# A nanobody on the strands and loops of ribosomal protein uL18

The surface this nanobody covers on bacterial large ribosomal subunit protein uL18 is a patch of strands with exposed tyrosines, bordered by arginines and polar loops. All structures and outcomes described here are computed predictions, and none has been measured.

Target sequence: MPSQKVQAKNRRHQRSIGRMHGTVDKPRLVIYRSNTAMYAQLIDDNTGKALAAASDMKMKSGTKMEKAKNVGTDLAKKALEAKITTCVFDRNGLKYHGRVKAVAEGAREGGLKF

Starting nanobody: EVQLVESGGGLVKPGGSLRLSCAASGFTLSTNVMAWFRQAPGKEREFVSAILPGGMTLYADSVKGRFTISRDNAKNSLYLQMNSLRAEDTAVYYCAADLSGYDIDSPSSYDVWGQGTLVTVSS

Predicted structure:
């Protein structure tokens, strides 16, 4: 059964769902991770499609931080090829550091503005 | 008013199949990370599978090749097809949404949860 903490978190988040909204012209940049990889996507919330996506699942070498930065630059390259230059970064109130920061900085260095 | 409601749980014999459903209301499922977790008696909630916006899927090692996550955007619903079920798959299965942390496979990263549906794999 869900804990009181989970229930309270659910109520708070209901009010924040949809604060960030991406469009084809200014998509929503989201960054995810799992035990094995970093992921980044540019989402058009009107269609539910990822306009660009990158991950480090197939990167052979480098530190986790180097691979995370490369995810960002790869995402930016794919975005520019699709004529997307700006985005809104969906942090949803979370801390901006570590590999997440590396992805975001790689995306900026690769040409995305946010 | 944001809700996730699981259904499709039940009793199934080993080797059998079951399809779980999760109906989402109050938000658009297709633009969010959606996940399945499960909790066996006396155990912590563990990651089963996730689907990202754009369709990329992730699976826990224990279910790869047997379980398939999918979604139907028109019905705003998430599914988990479970094949080749084993006794160790017995658990309450939870649908989770709206990743507020960065870790796809951590329960603490999801802010919206269903009430769960029980799956029992037994002779």
């Amino acid at each position: 059964m869900p804990s009181q903490k989970v229930q309270a978190k659910n109520r708070r988040h209901q009010r924040s769902i949809g604060r960030m909204h991406g469009t084809v012209d200014k998509p929503r940049l989201v960054i995810y991770r799992s035990n094995t990889a970093m992921y980044a996507q540019l989402i058009d919330d009107n269609t539910g499609k990822a306009l660009a996506a990158a991950s480090d699942m197939k990167m052979k070498s480098g530190t986790k931080m180097e691979k995370a930065k490369n995810v960002g630059t790869d995402l930016a390259k794919k975005a520019l090829e699709a004529k997307i230059t700006t985005c809104v970064f969906d942090r949803n109130g979370l801390k901006y550091h570590g590999r997440v920061k590396a992805v975001a900085e790689g995306a900026r260095e690769g040409g995305l503005k946010f | 008013e944001v809700q996730l409601v699981e259904s499709g749980g039940g009793l199934v014999k080993p080797g059998g199949s079951l399809r779980l459903s999760c109906a989402a209301s109050g938000f658009t499922l297709s633009t969010n990370v959606m996940a399945w977790f499960r909790q066996a008696p006396g155990k912590e909630r563990e990651f089963v599978s996730a689907i990202l916006p754009g369709g990329m899927t992730l699976y826990a090692d224990s279910v790869k090749g047997r379980f398939t996550i999918s979604r139907d955007n028109a019905k705003n619903s998430l599914y988990l097809q479970m094949n080749s079920l084993r006794a160790e798959d017995t658990a309450v299965y939870y649908c989770a949404a709206d990743l507020s942390g960065y870790d796809i496979d951590s329960p603490s990263s999801y802010d919206v949860w269903g009430q769960g549906t029980l799956v029992t794999v037994s002779s």

Numbering runs sequentially along each chain and follows no antibody scheme. Initially, binder V33, L52, M56, L58, L99 and I104 gather around target Y32 and Y39. In CDR3, Y102 and I104 form backbone hydrogen bonds with target R33, while D103 pairs with its charge. Each variant is made from, and compared with, the best design so far, called the incumbent.

## The tyrosines on the strands

L58P, in CDR2, ranks better than the starting design. Both leucine and proline rest against target Y39, but the neighbouring contacts change. A hydrogen bond to target Q41 passes from the backbone of binder P53 to that of G54, and binder M56 gains packing against target Q41 and A54. Proline restricts the backbone and may hold the loop in a useful shape. This variant becomes the incumbent.

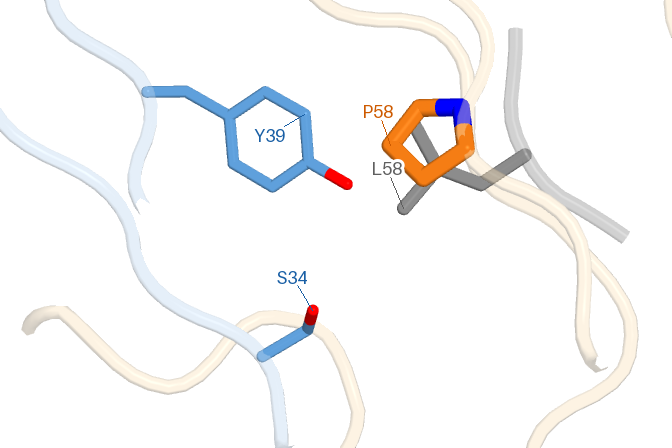
L58P beside target S34 and Y39, with the old side chain in gray, the new one in orange and target residues in blue. The close-ups each come from a single predicted structure, whose polar contacts are dashed; some don't hold up in repeat predictions, and the text doesn't count them.

V33P, in CDR1, leaves the ranking about the same. Proline lies against target Y32 as valine does, and binder P53 also settles against that ring. Either compact nonpolar side chain seems adequate, and V33 stays.

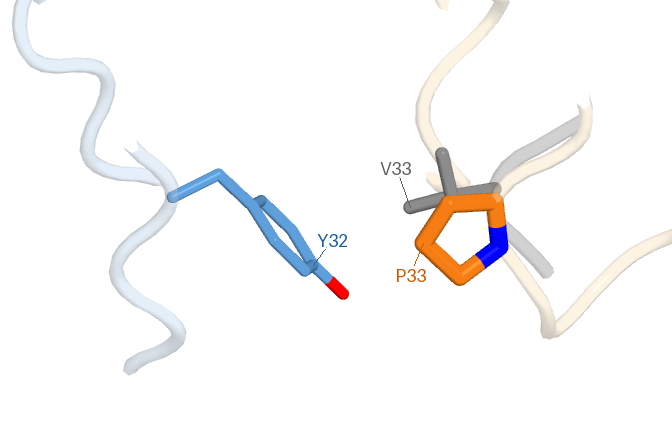
V33P next to target Y32.

V33W+P58I is predicted to diminish binding. Tryptophan spans target Y32 and Y39, and isoleucine reaches target M57 as well as Y39. However, binder L52 loses both tyrosines and G54 loses its bond to target Q41. The large indole may crowd out its neighbour, though removing the proline could also matter.

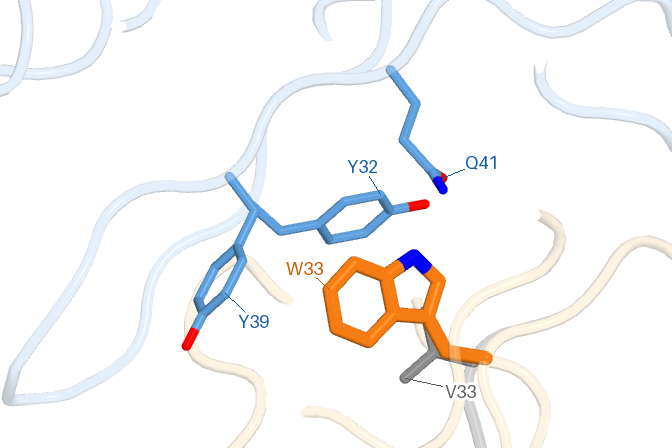
V33W among target Y32, Y39 and Q41.

## The loops bordering the strands

D105Y+D111E, both in CDR3, ranks far worse. In the incumbent, D105 sits against target S34 and hydrogen bonds to the backbone of target N35, while D111 has no lasting partner. The variant cannot be placed reliably on the target, so no new contacts are available to explain the drop.

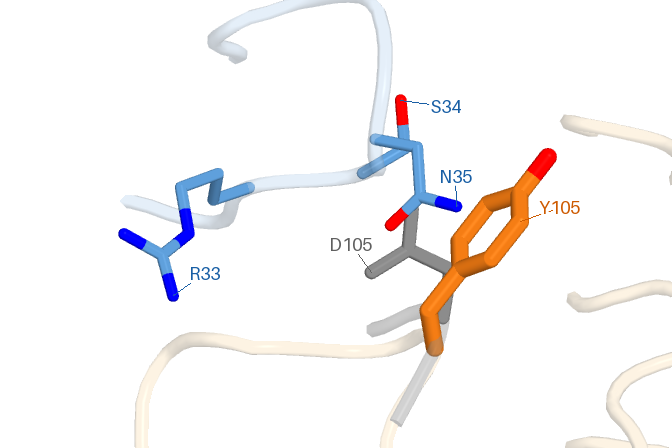
D105Y with target R33, S34 and N35.

For T31L, in CDR1, the predicted effect is neutral. Threonine only grazes target R19, R28, D45 and G48, and leucine only brushes G48. In this pose, extra hydrophobic surface apparently finds little to cover, and T31 is retained.

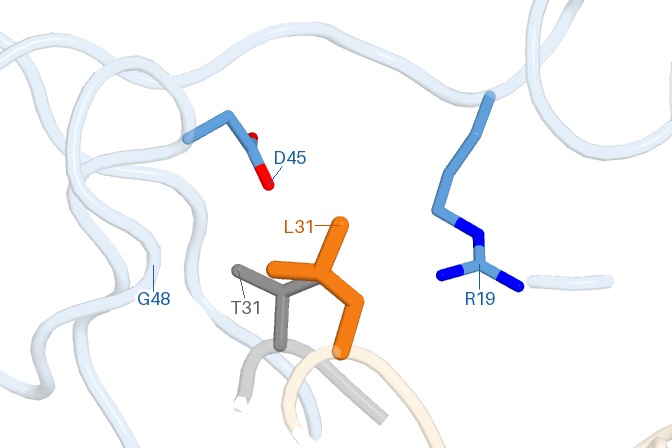
T31L near target R19, D45 and G48.

D105K+D111S has a negative predicted effect. Lysine still leans on target S34 but lacks the bond to N35, and binder D103 loses its salt bridge with target R33. Position 111 remains without a steady contact. A positive charge near that arginine may unsettle CDR3, although the two replacements are not tested separately.

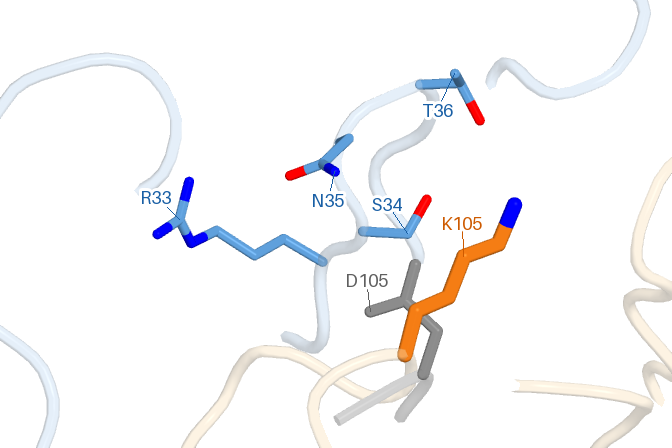
D105K alongside target R33, S34, N35 and T36.

## The surfaces facing CDR2 and CDR3

P53F, in CDR2, ranks about level with the incumbent. Proline only skims target Y32, Q41, I43 and G48, whereas phenylalanine packs against I43. Meanwhile, binder L52 loses target Y32 and binder G54 loses its bond to target Q41. The gains and losses may cancel, and the replacement is not kept.

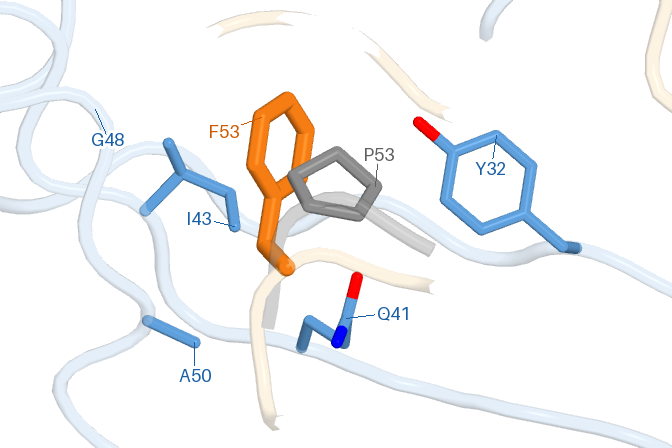
P53F with target Y32, Q41, I43, G48 and A50.

P53S+I104W is predicted to diminish binding sharply. The incumbent's I104 nestles among target Y32, S34 and Y39 while its backbone pairs with R33. Tryptophan might be too large there, but the variant has no dependable pose, and the serine may share responsibility.

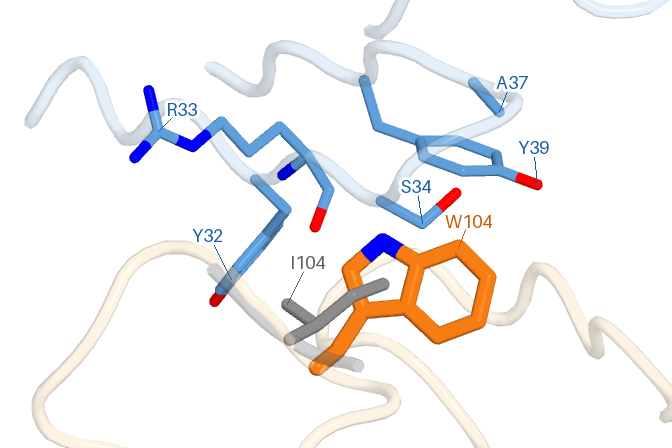
I104W amid target Y32, R33, S34 and Y39.

P53V+L99F ranks far better. Valine turns proline's glancing contact with target I43 into packing. In CDR3, position 99 leaves target Y32 for a helix, where phenylalanine lies against V6, K9, N10 and H13 and its backbone hydrogen bonds to H13. Binder T31 gains bonds to target H13 and Q14, and framework V2 meets target P2. Engaging this second surface plausibly explains the gain, though neither replacement can claim it alone. Both enter the incumbent.

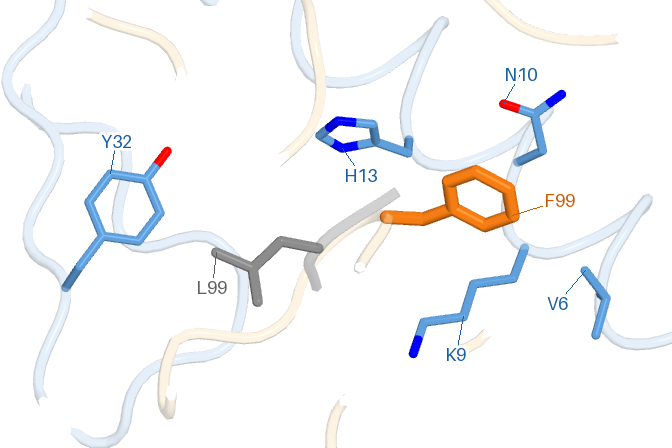
L99F with target V6, K9, N10, H13 and Y32.

The predicted effect of F99L+I104P is strongly negative. Leucine returns to target Y32, giving up phenylalanine's helix contacts. Proline keeps only Y32 of isoleucine's partners, and the backbone bond with target R33 disappears, consistent with proline having no amide hydrogen to donate. Either loss could be costly.

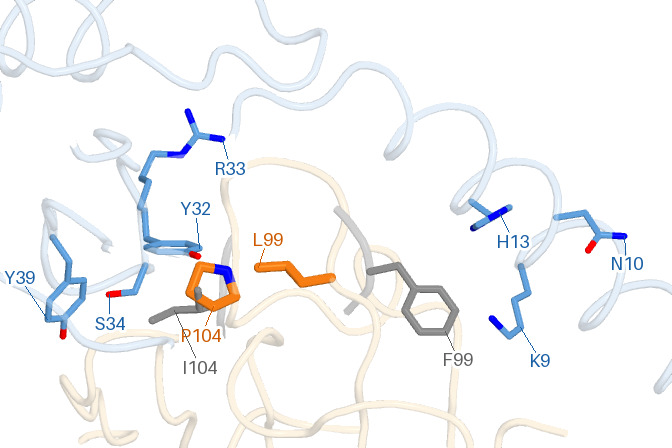
F99L+I104P with target K9, N10, H13, Y32, R33, S34 and Y39.

V53T+D111M ranks worse. Threonine, similar to valine in shape but polar, trades packing on target I43 for a hydrogen bond to Y32. Binder D111 forms a salt bridge with target K9 in the current incumbent, and methionine keeps the contact without the charge pairing. Binder T31 also loses its bonds to the helix. Both replacements may therefore remove a useful chemical match.

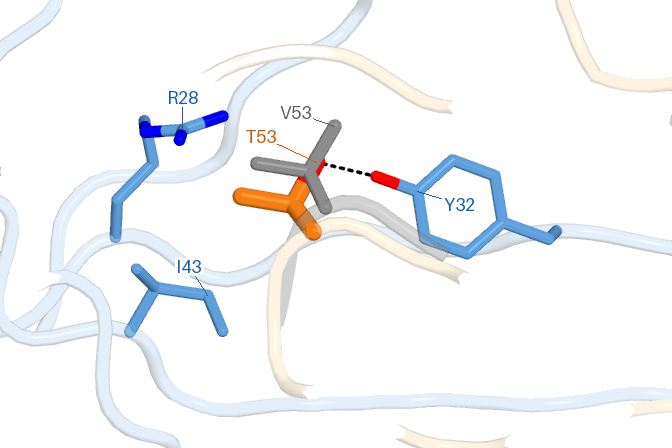
V53T near target R28, Y32 and I43.

Restoring leucine with P58L is predicted to diminish binding. Either residue touches target Y39, but the pose shifts, binder T31 loses its bonds to target H13 and Q14, and binder V2 leaves target P2. This supports the idea that proline helps by positioning the binder, with effects well beyond its own contact.

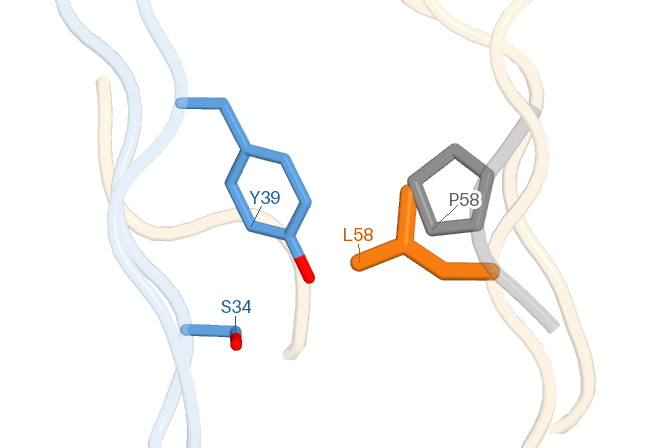
P58L beside target S34 and Y39.

M56P+S100N, spanning CDR2 and CDR3, ranks worse. Methionine covers target Y39, Q41 and A53 and bonds to Q41 through its backbone, while proline retains only Y39. Position 100 exchanges one set of faint contacts for another. The pose moves, taking binder T31 from target H13 and Q14 toward R19, R28 and D45. Losing methionine's reach and backbone bond is a plausible cause, though not an isolated one.

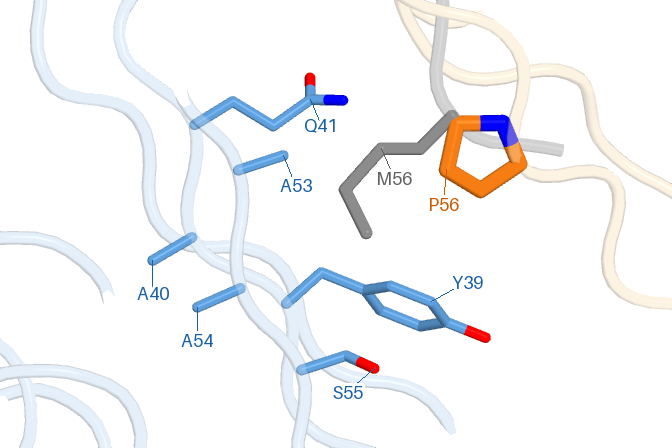
M56P with target Y39, Q41, A53 and their neighbours.

## The rim and centre of the interface

S30R+S100G, in CDR1 and CDR3, is predicted to boost binding. S30 has no steady partner, whereas the longer arginine reaches the backbone of target T47 with a hydrogen bond. Glycine, like the serine it replaces, only grazes target H13 and N92, and binder F99 loses its backbone bond to H13. The gain may come from the new bond, from glycine's freedom to turn, or from both. The pair is carried forward.

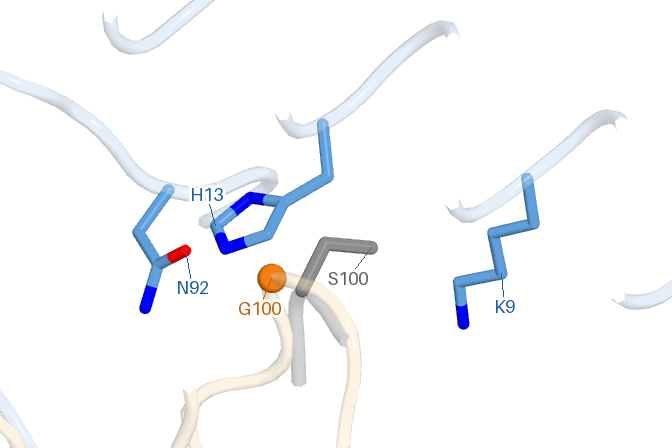
S100G near target K9, H13 and N92.

I104W on its own ranks far worse. Tryptophan touches target Y32, R33, S34 and Y39, but a side-chain hydrogen bond replaces the backbone pairing with R33. Binder P58 loses target Y39, and binder D105 loses its bond to target N35. The bulk seems to disturb a close fit, and a new salt bridge between binder D98 and target K9 does not compensate.

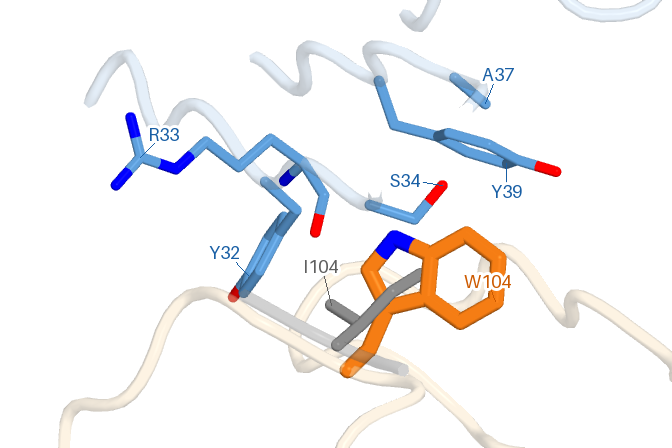
I104W with target Y32, R33, S34, A37 and Y39.

For R30H+V53K, the predicted effect is strongly negative. Histidine loses arginine's bond to target T47. Lysine gives up valine's packing on target I43 and brings its positive charge close to target R28. Binder G54, G55 and M56 lose backbone bonds to target A50 or Q41, suggesting that repulsion displaces CDR2, though the histidine may contribute to the drop.

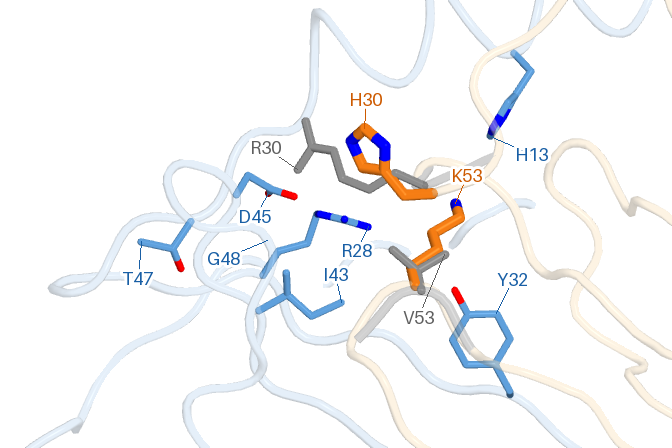
R30H+V53K with target R28, I43, T47 and surrounding residues.

## The whole interface

The best design carries S30R+P53V+L58P+L99F+S100G. It ranks far better than the start, and its interface is predicted with confidence.

Final nanobody: EVQLVESGGGLVKPGGSLRLSCAASGFTLRTNVMAWFRQAPGKEREFVSAILVGGMTPYADSVKGRFTISRDNAKNSLYLQMNSLRAEDTAVYYCAADFGGYDIDSPSSYDVWGQGTLVTVSS

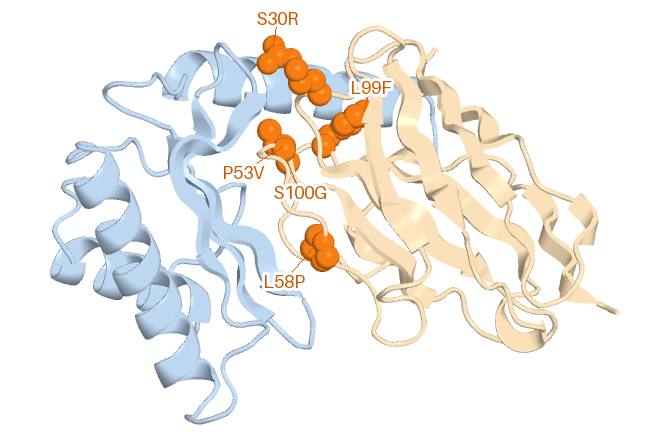
The final complex, with the target in pale blue, the binder in pale orange and side chains that differ from the start as orange spheres.

The predictions favor a binder that covers target Y32 and Y39 with moderately sized nonpolar side chains while preserving backbone bonds to target R33 and Q41. The clearest evidence, from single replacements, supports isoleucine over tryptophan at binder position 104 and proline over leucine at 58. Binder V33, L52 and M56 complete this patch.

Paired replacements give less certain support to a small hydrophobic residue at 53 against target I43, phenylalanine at 99 against the helix, and arginine at 30 together with glycine at 100. The favored design also keeps its acidic residues, with D103 facing target R33, D105 facing N35 and D111 facing K9, and it uses T31 to hydrogen bond to the helix.

The predictions argue against tryptophan in the tyrosine patch, proline where the backbone bonds to the target, and lysine near target R28 or R33. An added contact appears most useful when the surrounding loops can keep the ones they already make.